The target was a sensor histidine kinase from Methylobacterium, possibly a single domain of it, and the binder was a 71-residue helical miniprotein.

Target sequence: MVIAALHPFGVEQDHRFKIGGPILRLAPRVALAFALAIHELATNSVKYGSLSLDDGRVIVSWDVADRSGSDRLWFQWQEVGGPRVSRPTRTGFGSRMIERALAQEIGGTAEIEYRPRGIVFTAEAPLAEITRD

Starting binder: SLDLEEVLPALLGAISDGGPDEFARRIVRGLSPEELRRRYEAYRRKLDRASSEEEAVRAFQAFLRELRAAQ

This is the structural model for those sequences.
Amino acid sequence: MVIAALHPFGVEQDHRFKIGGPILRLAPRVALAFALAIHELATNSVKYGSLSLDDGRVIVSWDVADRSGSDRLWFQWQEVGGPRVSRPTRTGFGSRMIERALAQEIGGTAEIEYRPRGIVFTAEAPLAEITRD
Amino acid sequence: SLDLEEVLPALLGAISDGGPDEFARRIVRGLSPEELRRRYEAYRRKLDRASSEEEAVRAFQAFLRELRAAQ
């Protein structure tokens, strides 16, 4: 399994995670909301997703892109190598909770897509809203 | 097996520019690890018992408010 280091002094690494993106300073309130949302995604993955199988892994990525004259955060949590995902199972409270609660906290959008090979969670938000402290 | 307590700070550090140690100091400064665990377990019980999407969202947001107030 691939291990990634993301900052100058090393990173605690797990071979089941691939993590990549630019260095980005989040406002503490936003960082906390992402932390909790990511924890819920990880908990679900251990129970039902890619992390429930030894060969499963998670790819976490983010980037900043200009849209209509302002920068926006794009964040993705992608699961691969796990059990087959059925599209109709996305009505659970946990999934809708993550989508709704995070979107409200970051002033943007958050959505879980149920692809057969694994879920893809995407969040987008105005950079100005998530970096002000 | 995965240790979420070990992995989560690294993920959060990757998102912030301060690294895992700096991020942890900003996020959990106001609570002891024992207090954080206790509040997290209470939050998890509310999620497990939630009977609607609205209840689950409220539990998540209430827990966030508790964590923010402790900062």

The site centred on two helical stretches of the target. Its L32, A35, L36, I38 and M97 offered a nonpolar surface, bordered by the polar H39, E40, R96, R100, Q104 and E105. All structures and outcomes here were computed, not measured, with each design judged at its predicted interface.

Round 1 made the substitutions L12V and V57Q. The binder's L12 had no steady contact, while V57 rested on target M97 and R100. Predicted binding went down. V12 reached target F17, but Q57 traded its partners for A101, and neighbouring binder residues lost packing. A polar amide may have suited the surface around that methionine poorly.

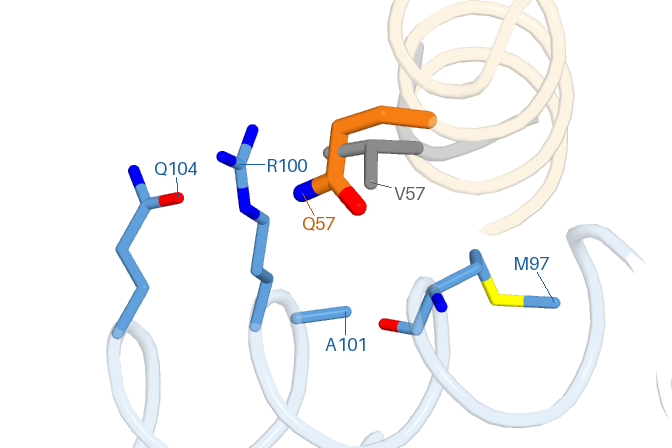
V57Q with target M97, R100, A101 and Q104, showing the old side chain in gray, the new in orange and the target in blue. Throughout, dashed lines are the polar contacts of just the one model drawn; the discussion ignores those that don't recur across predictions.

Round 2 combined P20G, A50T and F60V. The binder's P20 had no lasting contact, A50 grazed target F93, and F60 spanned target L36, A37, M97 and A101. The modelled effect on binding was unfavorable. V60 kept only A101 and the binder shifted, while positions 20 and 50 gained nothing. Valine was probably too small to bridge the two target helices.

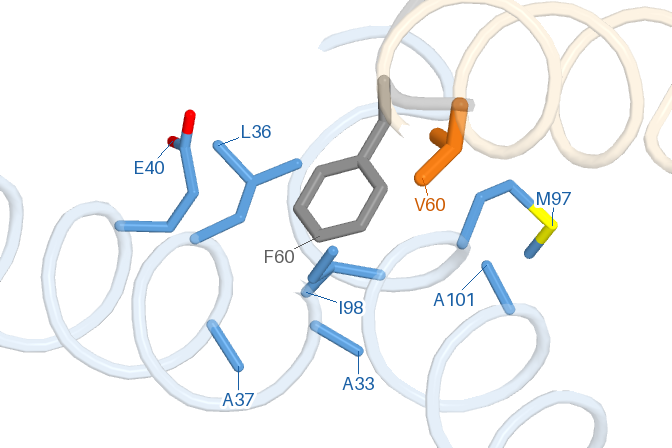
F60V among target L36, A37, M97 and A101.

Round 3 brought L4Y, E53F and L67V. The binder's L4 had no steady partner, E53 formed salt bridges with target R96 and R100, and L67 brushed target L32. Predicted binding was far worse than the working design's. No reliable placement emerged, so the new contacts were unknown. Removing the acid between two arginines was a plausible cause, though untested alone.

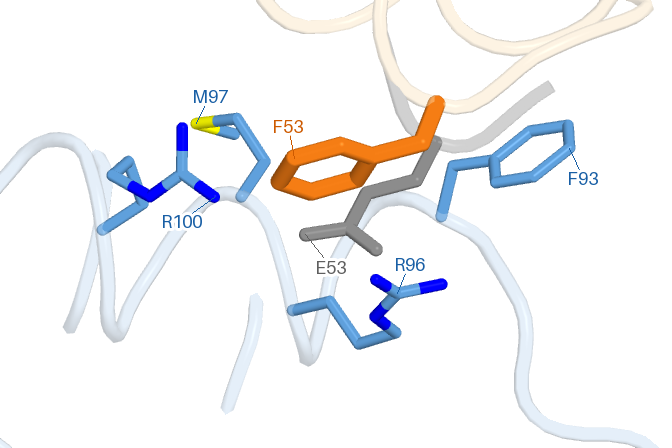
E53F beside target F93, R96, M97 and R100.

Round 4 paired L8T with I15F. The binder's L8 lay against target I38, and I15 made no consistent contact. The complex's predicted stability was about unchanged. T8 only skimmed I38, while F15 settled against target L26, F34, W62 and F75. A gain and a loss may have cancelled.

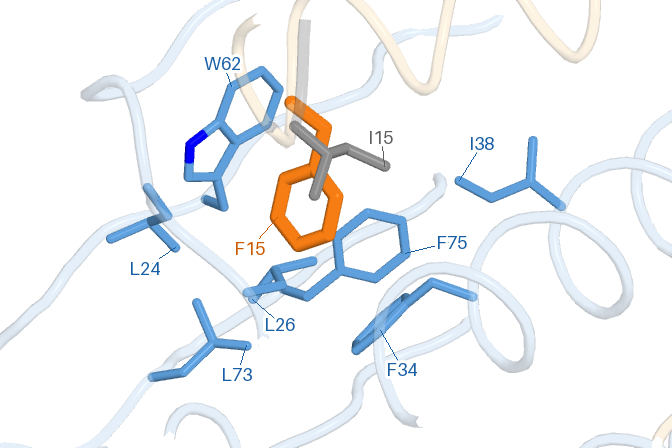
I15F with target L26, F34, W62 and F75.

Round 5 tried E5R and I15D, at two binder positions without steady contacts. Predicted binding went up, and this became the working design. R5 hydrogen-bonded to the backbone of target G21 and lay against W62, while D15 found no partner. The binder also shifted, bringing its D3, L4 and L11 onto target L24, F75 and A35, respectively. Arginine's long, hydrogen-donating side chain may have anchored the first helix, although D15 could have helped indirectly.

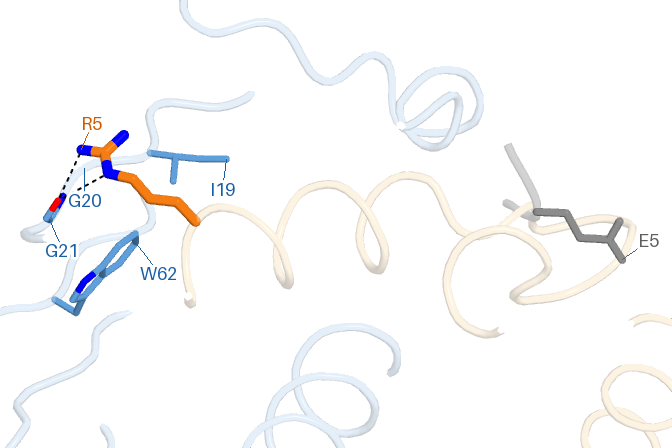
E5R near target I19, G21 and W62, with the old binder overlaid on the new pose.

Round 6 introduced A14G, S16E and Q61R. The binder's A14 and S16 had no regular partners, and Q61 hydrogen-bonded to target Q104. The computed effect on binding was unfavorable. R61 kept that bond and added a salt bridge to target E105, G14 grazed the target, and E16 stayed free. Meanwhile, binder R5 lost its bond to target G21, hinting that the loop substitutions disturbed the first helix.

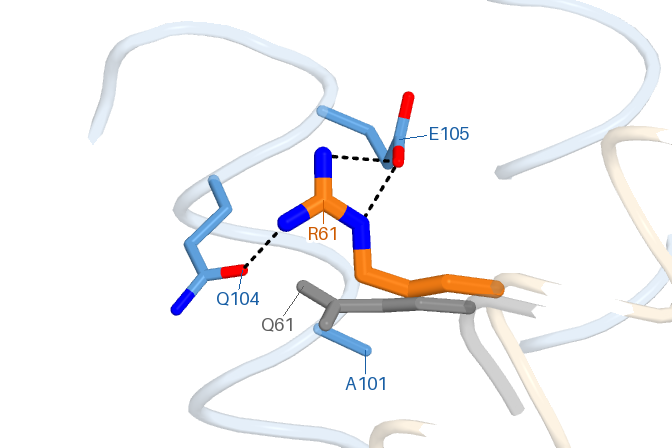
Q61R beside target A101, Q104 and E105.

Round 7 made D3S, L11V and E54D. The binder's D3 touched target I23 and bonded to the L24 backbone, L11 sat on target A35 and I38, and E54 hardly reached target R100. Predicted binding was better than the working design's, so all three were kept. S3 made only faint contact, but V11 added target H39, D54 formed a salt bridge with R100, and binder S1 bonded to target R25. The shorter side chains at 11 and 54 may have fitted more closely, but none of the three was tested separately.

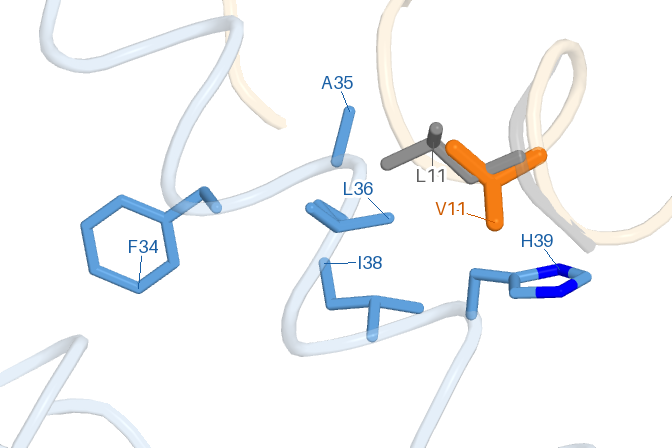
L11V against target A35, I38 and H39.

Round 8 combined L8A and A14G. The binder's L8 by then touched target I19, I38, V60 and W62, while A14 brushed target H7. In the model, the complex was about as stable as before, and the working design stayed. A8 retained only I19, and G14 skimmed target D14. New packing by binder L4 and P9 perhaps offset the loss.

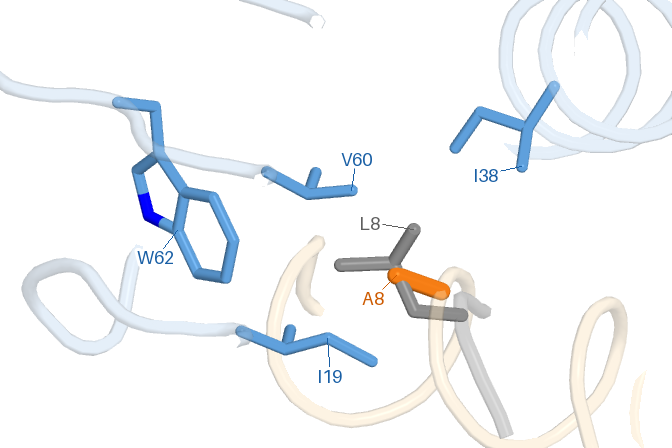
L8A with target I19, I38, V60 and W62.

Round 9 tested Q61E alone, replacing the binder's hydrogen-bond partner for target Q104. Predicted binding fell. E61 scarcely touched Q104, and binder Y40 and F60 lost contacts too. Glutamate lacks glutamine's hydrogen-donating amide and put a negative charge near target E105, either of which could explain the drop.

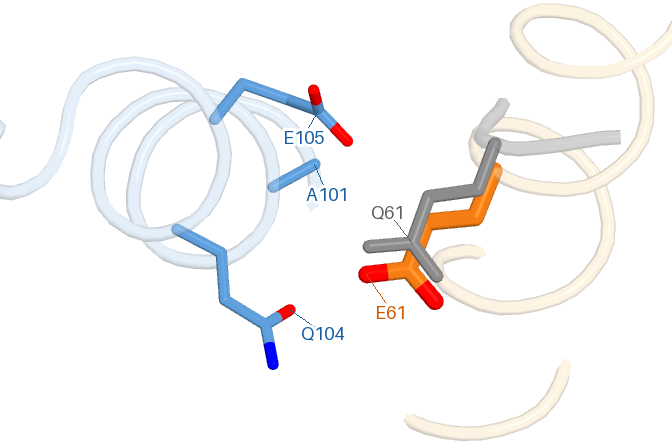
Q61E near target A101, Q104 and E105.

Round 10 tested P9R, at a binder position with no steady contact. The modelled effect on binding was favorable, and R9 joined the working design. It lay against target H7, while binder L4, R5 and V7 gained contacts with target L24, I19 and A31, respectively. Proline cannot donate a backbone hydrogen bond, so replacing it may have steadied the first helix as well as adding reach.

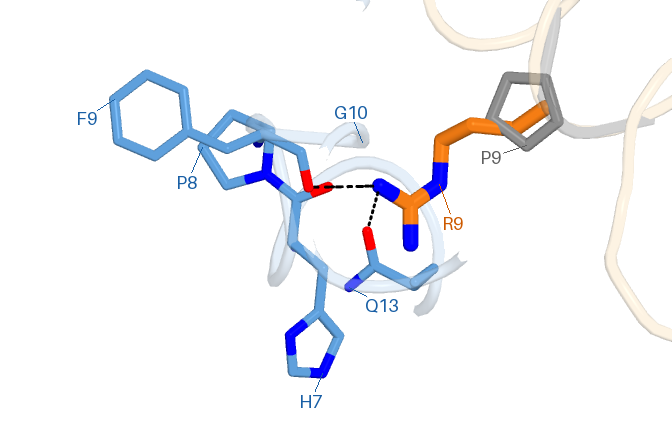
P9R beside target H7, P8 and Q13.

Round 11 brought R5H, R9N and F60L. The binder's R5 bonded to the backbone of target I19 and G21 and touched W62, R9 met target H7, and F60 covered target L36, A37, E40, M97 and A101. Predicted binding was far below the working design's. H5 kept only W62, N9 lost its contact, and L60 gave up A37 and E40. All three were smaller and reached less of the target, so the blame could not be assigned to one.

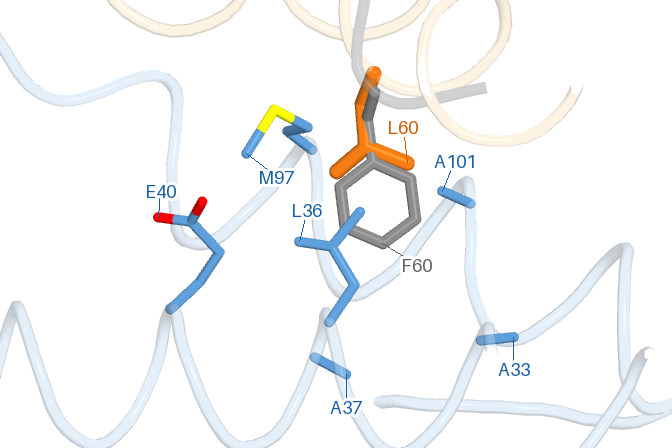
F60L among target L36, A37, E40, M97 and A101.

Round 12 introduced L2Q, A50F and S51I. The binder's L2 made a backbone-to-backbone hydrogen bond with target L26, while A50 and S51 grazed target F93. The substitutions were predicted to destabilize the complex. Q2 preserved the backbone bond, F50 had no steady contact, and I51 still only brushed F93. Binder E53 lost its salt bridge to target R100, perhaps because the bulkier loop displaced it.

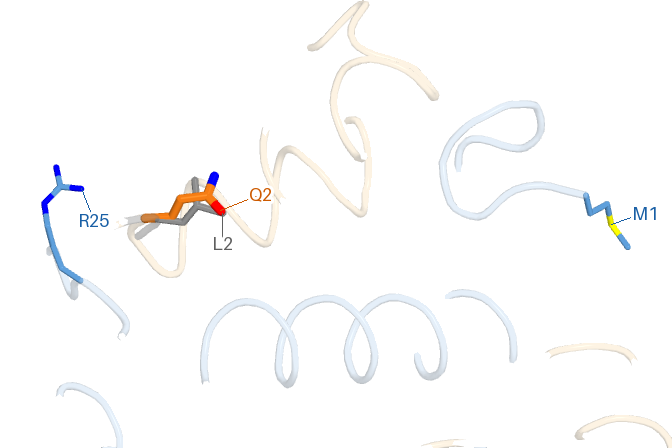
L2Q near target M1 and R25.

Round 13 made E6I, D54N and L64E. The binder's E6 and D54 formed salt bridges with target R25 and R100, respectively, and L64 nestled against target L32, A33, L36 and E105. Predicted binding dropped sharply. Both salt bridges vanished, and E64 kept only its packing on L36 while sitting close to the like charge of E105. Lost charge pairing and an acid on a largely nonpolar patch probably compounded each other.

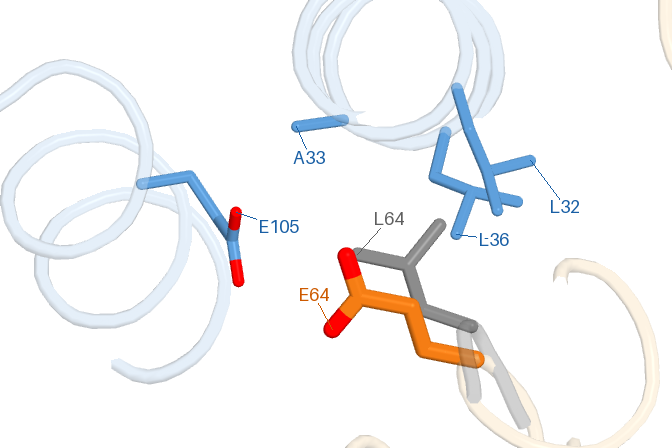
L64E with target L32, A33, L36 and E105.

Round 14 returned to Q61R, this time alone, where the binder's glutamine bonded to target Q104. The computed effect on binding was neutral, and Q61 stayed. R61 kept the bond, leaned on Q104 and paired with target E105, possibly too exposed to water to gain much. This suggested that the loop substitutions caused the loss in round 6, although the working design had since changed.

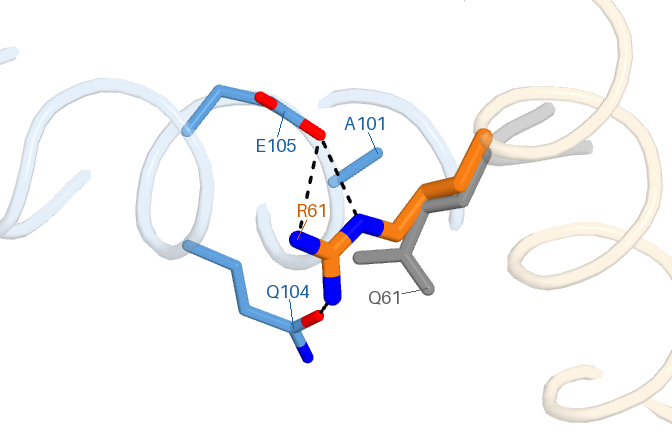
Q61R with target A101, Q104 and E105.

Round 15 paired L47F with L67M. The binder's L47 rested on target M97, and L67 on target L32. Predicted binding was much worse than the working design's. F47 added target F93 and G94, and M67 kept L32, but binder Y43 lost its hold on target E40 and binder A56 came off M97. The larger ring may have crowded its neighbours, though M67 could also have contributed.

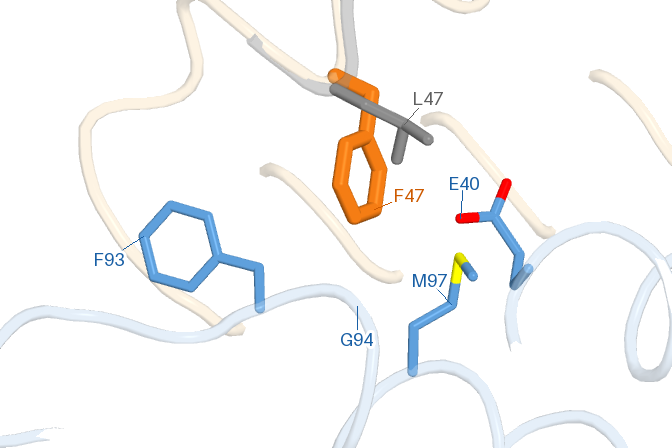
L47F among target E40, F93, G94 and M97.

Round 16 combined L47N and F60Y. The binder's L47 touched target M97, and F60 bridged the two target helices. The complex's predicted stability was essentially unchanged, and neither substitution was kept. N47 still met M97, while Y60 retained target L36, M97 and A101 and hydrogen-bonded to the A37 backbone. Tyrosine apparently preserved the aromatic bulk that valine and leucine lacked.

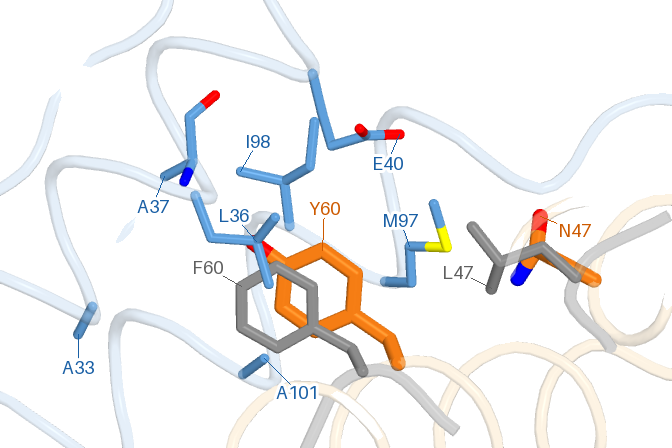
F60Y and L47N with target L36, A37, M97 and A101.

The best design was the one from round 10, carrying D3S, E5R, P9R, L11V, I15D and E54D. Its interface was modelled with confidence, and its predicted binding was far better than at the start.

Final binder: SLSLREVLRAVLGADSDGGPDEFARRIVRGLSPEELRRRYEAYRRKLDRASSEDEAVRAFQAFLRELRAAQ

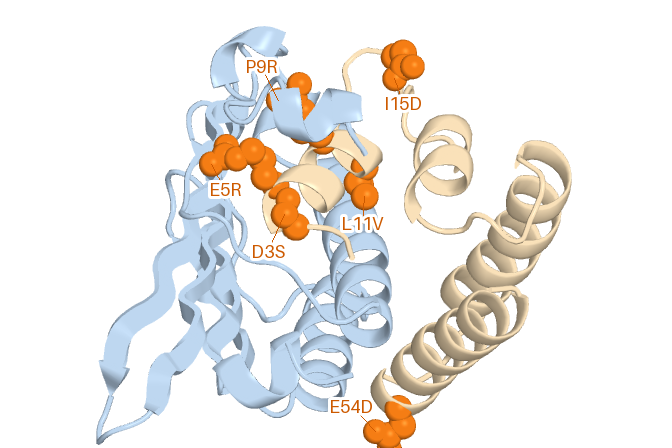
The final complex, with the target in pale blue, the binder in pale orange and side chains differing from the start as orange spheres.

Overall, the predictions favored a nonpolar centre with matched polar groups around it, though most positions were only varied in combination. The centre called for an aromatic ring at binder position 60, across target L36, M97 and A101, flanked by nonpolar V57 and L64. At the rim, the preferred designs had acids at binder 53 and 54 facing the target's R96 and R100, another at 6 facing target R25, and a hydrogen-bond donor at 61 for target Q104. On the binder's first helix, they had arginine at 5 reaching the target's I19 and G21 backbone, arginine in place of proline at 9, and valine at 11 against target A35, I38 and H39. Binder position 8 appeared to tolerate smaller residues.

The substitutions to avoid, by these predictions, were acids at binder 61 or 64 near target E105, smaller nonaromatic residues at 60, loss of the rim acids, and probably extra bulk at 47, 50 or 51.